Fitting a minibinder to a bacterial mercury regulator

A tyrosine juts from a helix on the bacterial mercuric resistance operon regulatory protein, with arginines, lysines and a glutamate nearby. A 67-residue minibinder meets this site with its first and third helices. Every structure and ranking here is a computer prediction, with no laboratory measurement behind it.

Target sequence: MTRSEVAGKAGVNPETLRYYERKDLIPNPPRSDGGFRLYDDSYVDRLRFIKRAKDLGFTLAEIKGLLELRVDDDATCRDVQTQAEEKIHEVDAKIQDLKRIRTALSNLADACAGGGGPTSECPILDAMEEETALEDMGL

Starting binder: SSPDEMMDAVFDRGVELIENGEATPEAIRSVIRMAREVLAMGLDEQRFRDFMAFLPEVAREIAAQQQ

Folding the sequences together gives this model.
């Protein structure tokens, strides 16, 4: 497979695949006799792994660490568990932030009786225009 | 140099600017201008569009790593 074909199968931009090769997340592929890069299905699987880990909130540096643990003969499942537990703590913090946002929206919705008044008098829209005040609260 | 090789150099320059925190609006405009010149010299249009989509992706990725 070409770079474009493997990127397409993984749902990744071909230039993103080039970037991952530069960062050593993806090994450089062998070349054919004609000098073309030879990507196989293991590259598609690796790209899908990287994509899923990004969706879970891992940084590329963390993903590189996870990939290295998978091939380290001395690494254990406990090492991977430690990385997952650290990420769980970060996700828990984000959940608390989202809970605060949900509560704020609920209070604004409760303040709005759901009437047909003009949007210029909408408390929800007024609060969104005052987003800077939330930043001043140290959030 | 072929258009692909020239585009490889433009790619490297853009990534270096973003990674080093030197990606001012003027520097990024210069990188985009260079990519358009390579396009005019025969670069595949899809590769140009892929590069234009890639730049903001890598900038966001690097910003996330610094937080």
């Amino acid at each position: 497979m070409t770079r474009s074909e493997v990127a397409g199968k993984a749902g990744v931009n071909p230039e993103t695949l080039r970037y991952y090769e530069r960062k050593d997340l993806i090994p450089n592929p062998p070349r054919s006799d004609g000098g073309f890069r030879l990507y196989d299905d293991s590259y598609v699987d690796r790209l899908r792994f990287i994509k899923r880990a990004k969706d879970l909130g891992f940084t590329l540096a963390e993903i590189k660490g996870l990939l290295e643990l998978r091939v380290d003969d001395d690494a254990t499942c406990r090492d991977v568990q430690t990385q997952a537990e650290e990420k769980i703590h970060e996700v828990d913090a984000k959940i608390q932030d989202l809970k605060r946002i949900r509560t704020a929206l609920s209070n604004l919705a409760d303040a709005c009786a759901g009437g047909g008044g003009p949007t210029s008098e909408c408390p929800i829209l007024d609060a969104m225009e005052e987003e800077t005040a939330l930043e001043d609260m140290g959030l | 140099s072929s258009p692909d090789e020239m585009m490889d150099a433009v790619f490297d320059r853009g990534v270096e600017l973003i990674e080093n925190g030197e990606a001012t609006p003027e520097a990024i405009r210069s990188v985009i201008r260079m990519a358009r010149e390579v396009l005019a010299m025969g670069l595949d249009e899809q590769r140009f569009r892929d590069f234009m989509a890639f730049l903001p992706e890598v900038a966001r990725e690097i910003a996330a790593q610094q937080q």

Each variant is compared with the parent sequence, the best design up to that point.

Q: Binder Asp50 lies against target Pro14 and makes a backbone hydrogen bond with Asn13. What does Asp50 to Asn do?

A: The ranking holds level, and the parent stays. Asn keeps the hydrogen bond but loses Pro14, so the charge here seems dispensable.

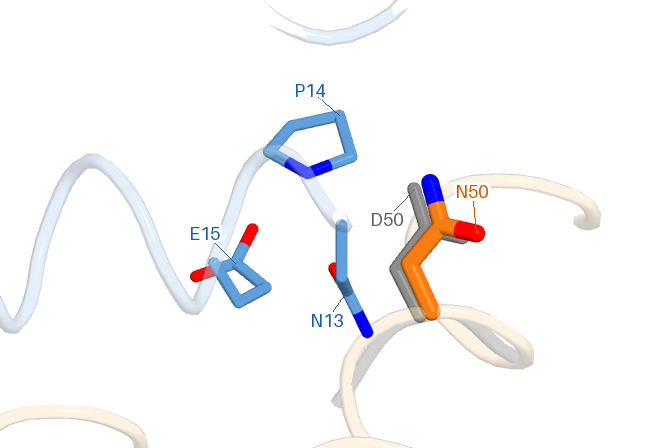
Asp50 to Asn by target Asn13, Pro14 and Glu15, with the old side chain gray, the new one orange and target residues blue. The close-ups each come from a single predicted structure, whose polar contacts are dashed; the text goes by what most predictions agree on, which may be fewer bonds.

Q: Binder Glu61, on the third helix, forms a salt bridge with target Lys54 and rests on Leu60. What about Glu61 to Asp?

A: This variant ranks higher and becomes the parent. Asp keeps those contacts, while binder Glu57 gains a salt bridge to Lys54 and nestles against target Thr16. The shorter acid may leave room to share the lysine.

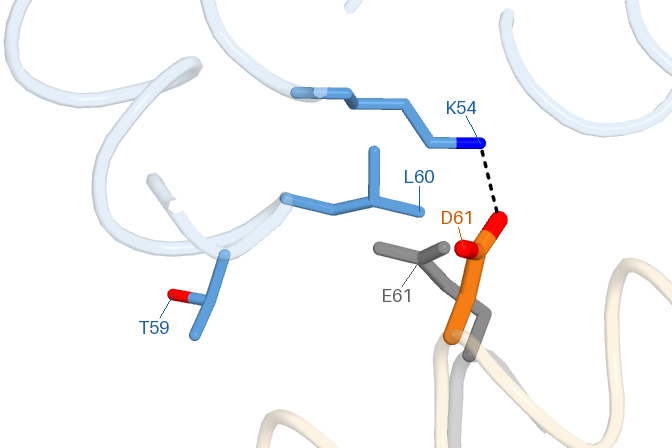
Glu61 to Asp beside target Lys54, Thr59 and Leu60.

Q: Binder Asp12 pairs with target Arg22, and binder Glu57 engages target Thr16 and Lys54. What follows from Asp12 to Arg with Glu57 to Gly?

A: It ranks far lower, with no reliable placement on the target. Facing arginine with arginine could be responsible, as could deleting an acid and putting flexible glycine in a helix.

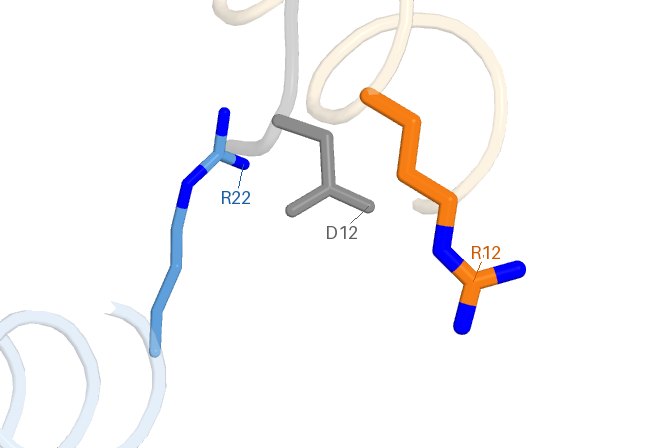
Asp12 to Arg near target Arg22, with the variant overlaid on the earlier pose.

Q: Binder Phe11, on the first helix, sits against target Glu15, Arg18 and Tyr19. How does Phe11 to Met fare?

A: It ranks lower. Met retains only Glu15, and binder Val15 and Gln65 slip off target Arg22 and Thr59, respectively. A flexible chain probably covers this patch less well than a flat ring.

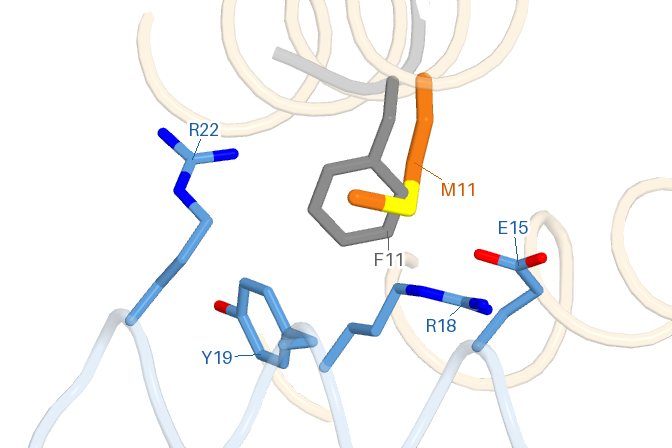
Phe11 to Met among target Glu15, Arg18, Tyr19 and Arg22.

Q: Binder Phe11 spans that same patch, and binder Ile62 only grazes target Tyr19. What of Phe11 to Tyr with Ile62 to Val?

A: The pair ranks higher, and both replacements carry forward. The new tyrosine lies against target Glu15 and Arg18 and hydrogen bonds to the backbone at Glu15 and to Tyr19. Val62 remains peripheral, while binder Gln65 gains hydrogen bonds to target Thr59 and the Ala61 backbone. The added hydroxyl is a plausible cause, though this variant does not isolate it.

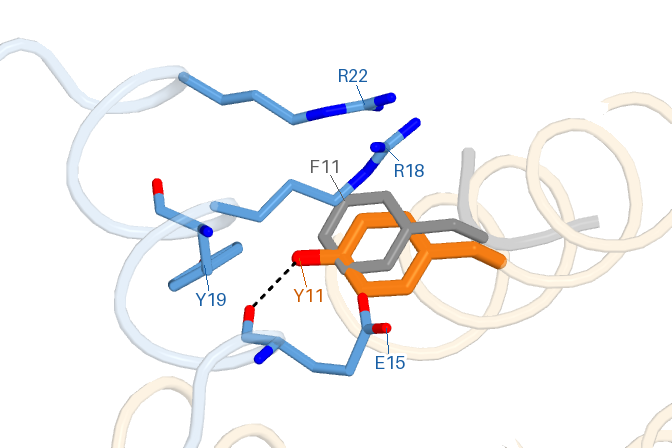
Phe11 to Tyr among target Glu15, Arg18, Tyr19 and Arg22.

Q: Binder Asp61 holds target Lys54 and touches Leu60. What happens with Asp61 to Gly?

A: The result ranks much lower. Gly makes no lasting contact, and binder Gln65 lets go of target Thr59 and Ala61. Losing the salt bridge and loosening the helix may both contribute.

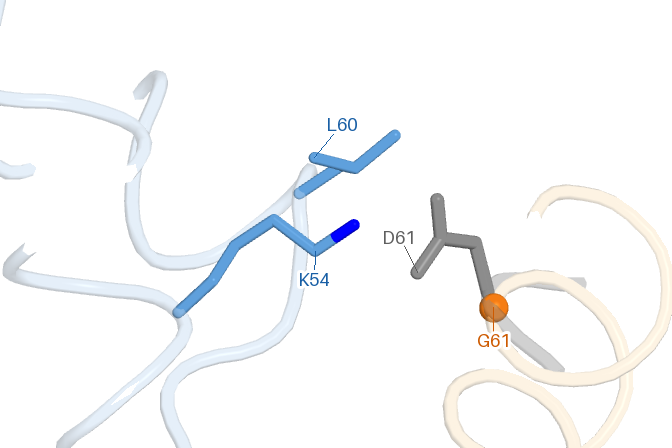
Asp61 to Gly near target Lys54 and Leu60.

Q: Binder Arg47 pairs with target Glu15, though close to the like-charged Arg18, and binder Phe51 just brushes Glu15. How about Arg47 to Glu with Phe51 to Ile?

A: Together they rank far lower, leaving the binder's position uncertain. The new acid may repel target Glu15, or losing the ring may unsettle the binder's fold.

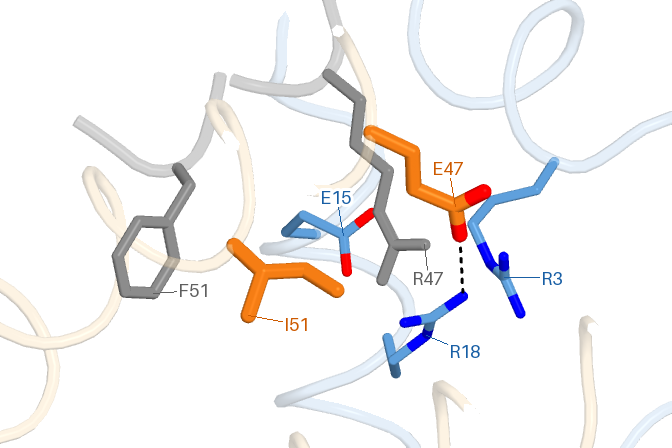
Arg47 to Glu and Phe51 to Ile near target Arg3, Glu15 and Arg18.

Q: Binder Asp61 meets target Lys54 and Leu60, while binder Gln65 reaches target Thr59, Leu60 and Ala61. What do Asp61 to Glu and Gln65 to Asn do?

A: This combination ranks lower. Glu keeps its partners and adds a hydrogen bond to the Leu60 backbone, and binder Asp12 picks up target Arg18. But Asn65 only skims its neighbours, apparently too short for Gln's hydrogen bonds. Glu61 also trailed Asp earlier, so either replacement could be costly.

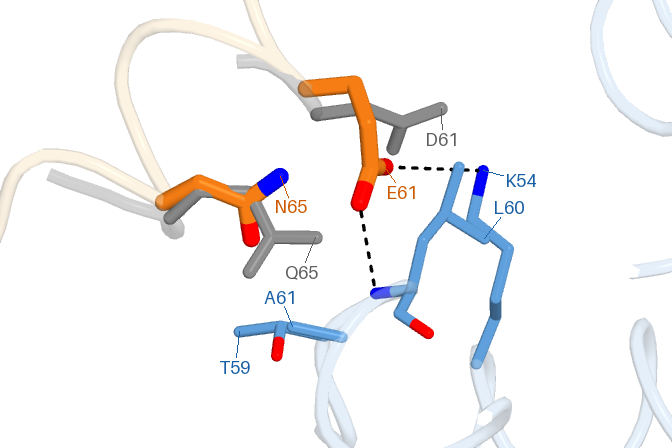
Asp61 to Glu and Gln65 to Asn by target Lys54, Thr59, Leu60 and Ala61.

Q: Binder Glu19 leans on target Tyr19, hydrogen bonds to it and pairs with Lys23. Where does Glu19 to Leu land?

A: It lands far lower, without a dependable docked arrangement. Leu can supply neither the hydrogen bond nor the negative charge, which likely explains the drop.

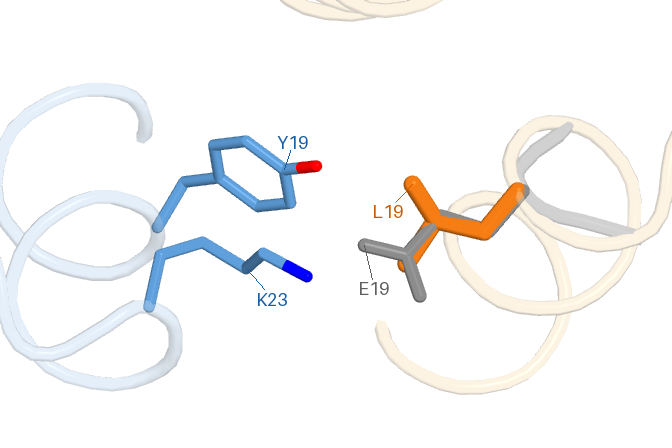
Glu19 to Leu near target Tyr19 and Lys23, with the variant overlaid on the earlier pose.

Q: Binder Tyr11 covers target Glu15 and Arg18, with hydrogen bonds at Glu15 and Tyr19. What comes of Tyr11 to Leu?

A: A much lower rank follows, and the predicted docking becomes unreliable. Leu lacks both ring and hydroxyl. Taken with Met, this suggests that hydrophobicity alone is not enough here.

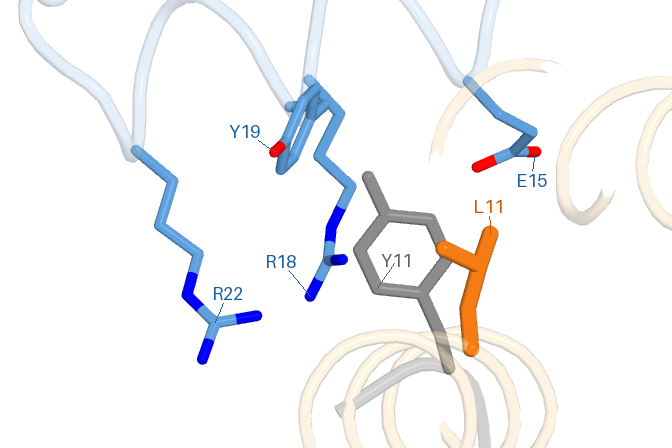
Tyr11 to Leu among target Glu15, Arg18, Tyr19 and Arg22.

Q: Binder Ala53 has only glancing contact with target Asn13. What does Ala53 to Ile bring?

A: The two rank about equally, so Ala stays. Ile is just as marginal, suggesting that extra bulk finds little to grip, and binder Gln65 loses its hydrogen bond to target Thr59.

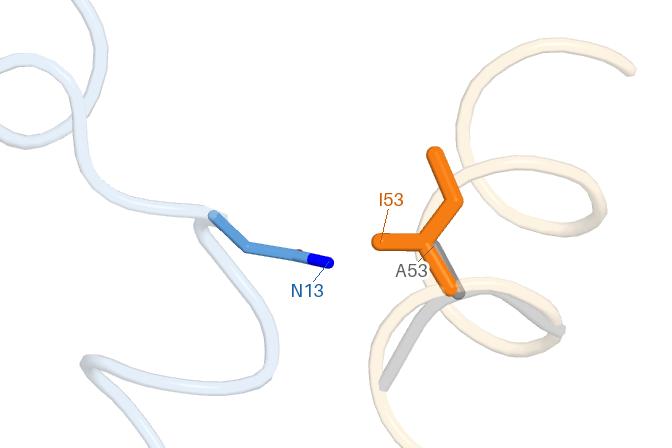
Ala53 to Ile beside target Asn13.

Q: Binder Glu57 hydrogen bonds to target Thr16 and forms a salt bridge with Lys54. How does Glu57 to Tyr compare?

A: It ranks far lower, although the ring touches target Thr16, Tyr19, Tyr20 and Lys54 and hydrogen bonds to Tyr20. Binder Asp61 abandons Lys54 for target Tyr19, and binder Glu19 and Gln65 lose hydrogen bonds. The broader contact apparently cannot make up for leaving the lysine unpaired.

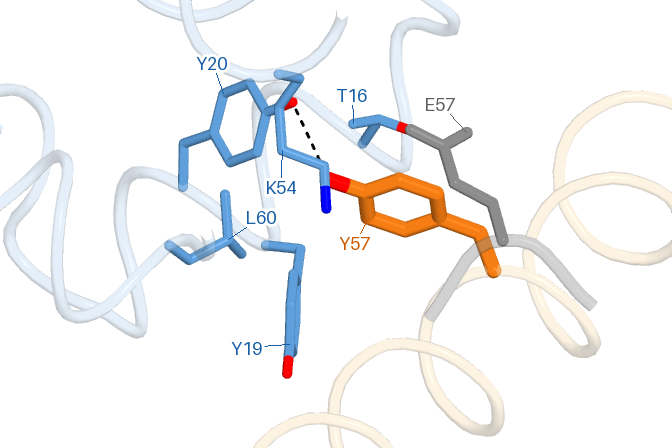
Glu57 to Tyr among target Thr16, Tyr19, Tyr20, Lys54 and Leu60.

Q: Binder Val58 rests against target Tyr19. What about Val58 to Leu?

A: Leu ranks higher and joins the parent sequence. Its partner is still Tyr19, so the contacts alone do not explain the gain. It may fit the ring more snugly, and leucine generally suits helices better than valine.

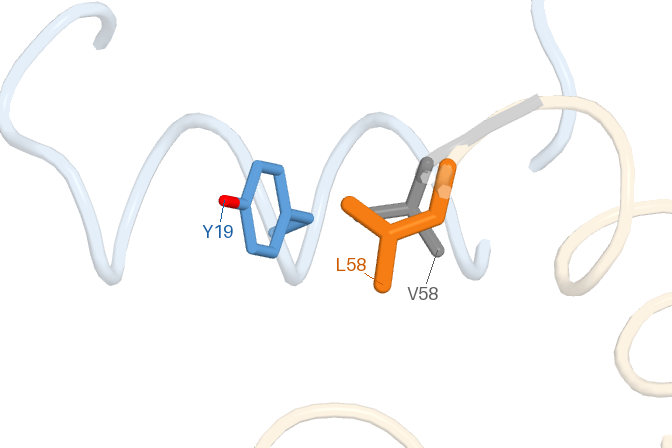
Val58 to Leu against target Tyr19.

Q: With binder Glu57 still linking target Thr16 and Lys54, what does Glu57 to Asn do?

A: This one ranks lower. Asn keeps no consistent contact, probably because it is both shorter and uncharged.

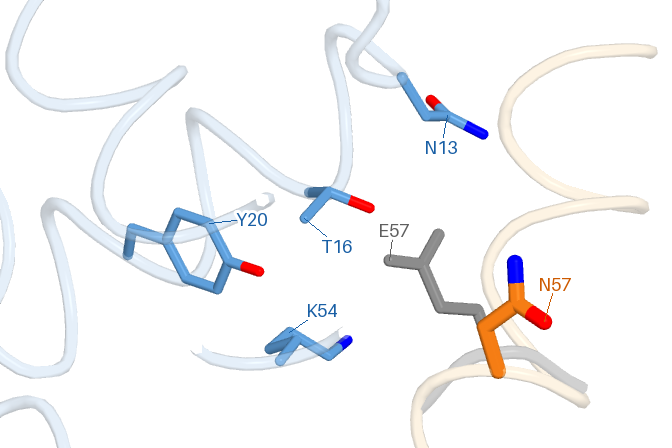
Glu57 to Asn near target Asn13, Thr16, Tyr20 and Lys54.

Q: Binder Glu19 engages target Tyr19 and Lys23. What is the effect of Glu19 to Arg?

A: The rank falls sharply. Arg preserves the contact and hydrogen bond with Tyr19 but puts positive charge beside Lys23, and binder Gln65 loses hydrogen bonds. Together with Leu, this points to a need for the acid.

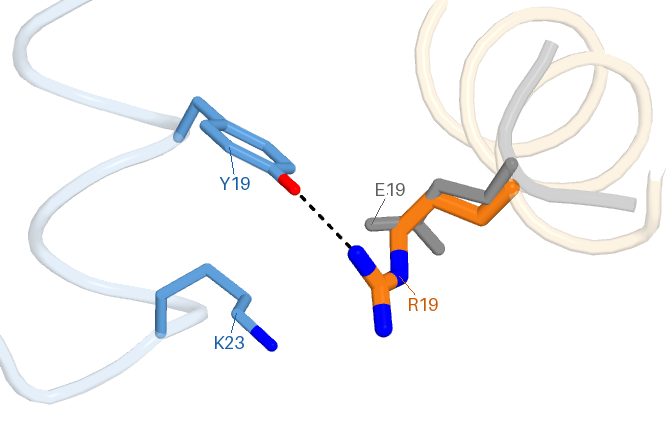
Glu19 to Arg beside target Tyr19 and Lys23.

Q: Binder Glu57 spans target Thr16 and Lys54. How does Glu57 to Met turn out?

A: Met ranks far lower. It only brushes target Asn13 and Thr16, and binder Gln65 loses its bond to target Thr59. Similar length seems to be no substitute for a carboxylate.

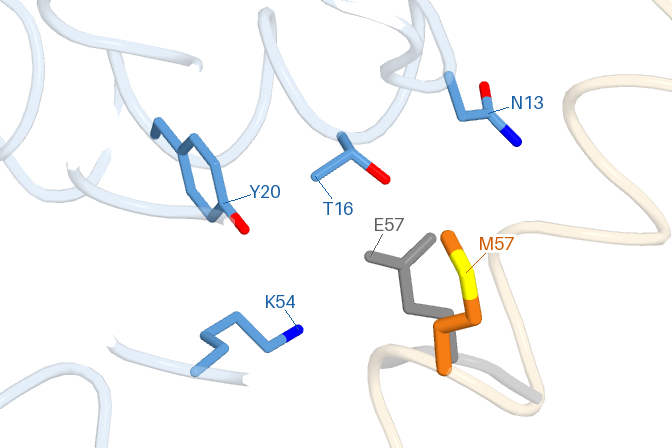
Glu57 to Met near target Asn13, Thr16, Tyr20 and Lys54.

Q: Binder Tyr11 meets target Glu15, Arg18 and Tyr19, while binder Asp50 meets target Asn13 and Pro14. What do Tyr11 to Phe and Asp50 to Asn yield?

A: The variant ranks lower. Asn keeps Asp's contacts, while Phe covers the patch without hydrogen bonding. Since Asn50 alone made little difference in an earlier parent, the missing hydroxyl is the likelier cause.

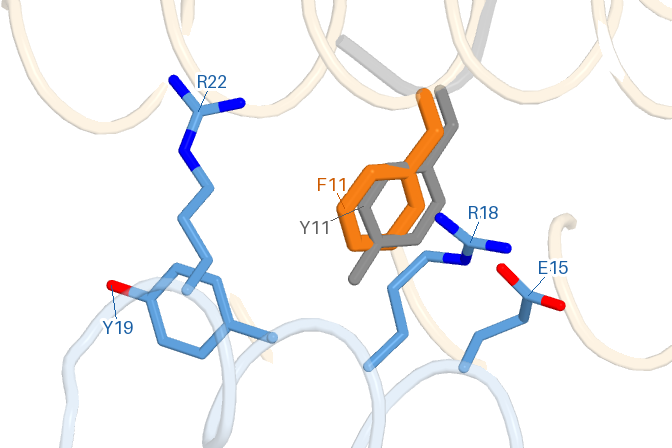
Tyr11 to Phe among target Glu15, Arg18, Tyr19 and Arg22.

The best design carries Phe11 to Tyr, Val58 to Leu, Glu61 to Asp and Ile62 to Val. It ranks far higher than the start, with a confidently predicted interface.

Final binder: SSPDEMMDAVYDRGVELIENGEATPEAIRSVIRMAREVLAMGLDEQRFRDFMAFLPELARDVAAQQQ

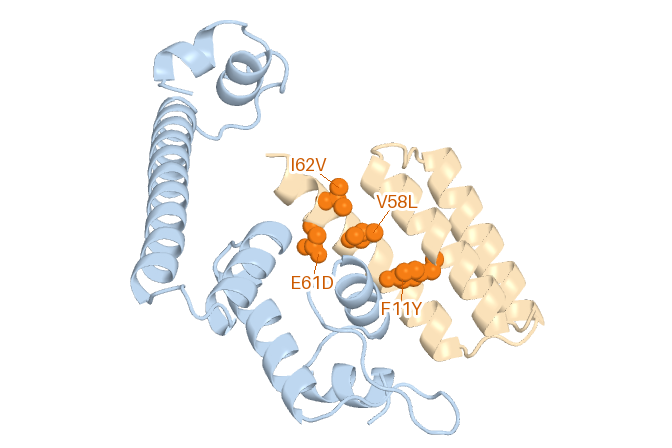
The final complex, target pale blue and binder pale orange, with side chains that differ from the start as orange spheres.

The predictions favor a binder that surrounds target Tyr19 and answers the nearby charges. Binder position 11 suits an aromatic ring, apparently best with tyrosine's hydroxyl. Leu at binder 58 joins the binder's Val15 and Phe54, both untested, against the target tyrosine. Binder 19 wants Glu for target Lys23, while Glu at binder 57 and the shorter Asp at 61 share target Lys54.

Binder Asp12, Arg47 and Gln65 look worth keeping, though each was changed only alongside another residue, and binder positions 50 and 53 appear tolerant. The predictions argue against non-aromatic residues at binder 11, glycine at 61, and any loss of the acids facing the target's lysines, even for a side chain that touches more of the surface.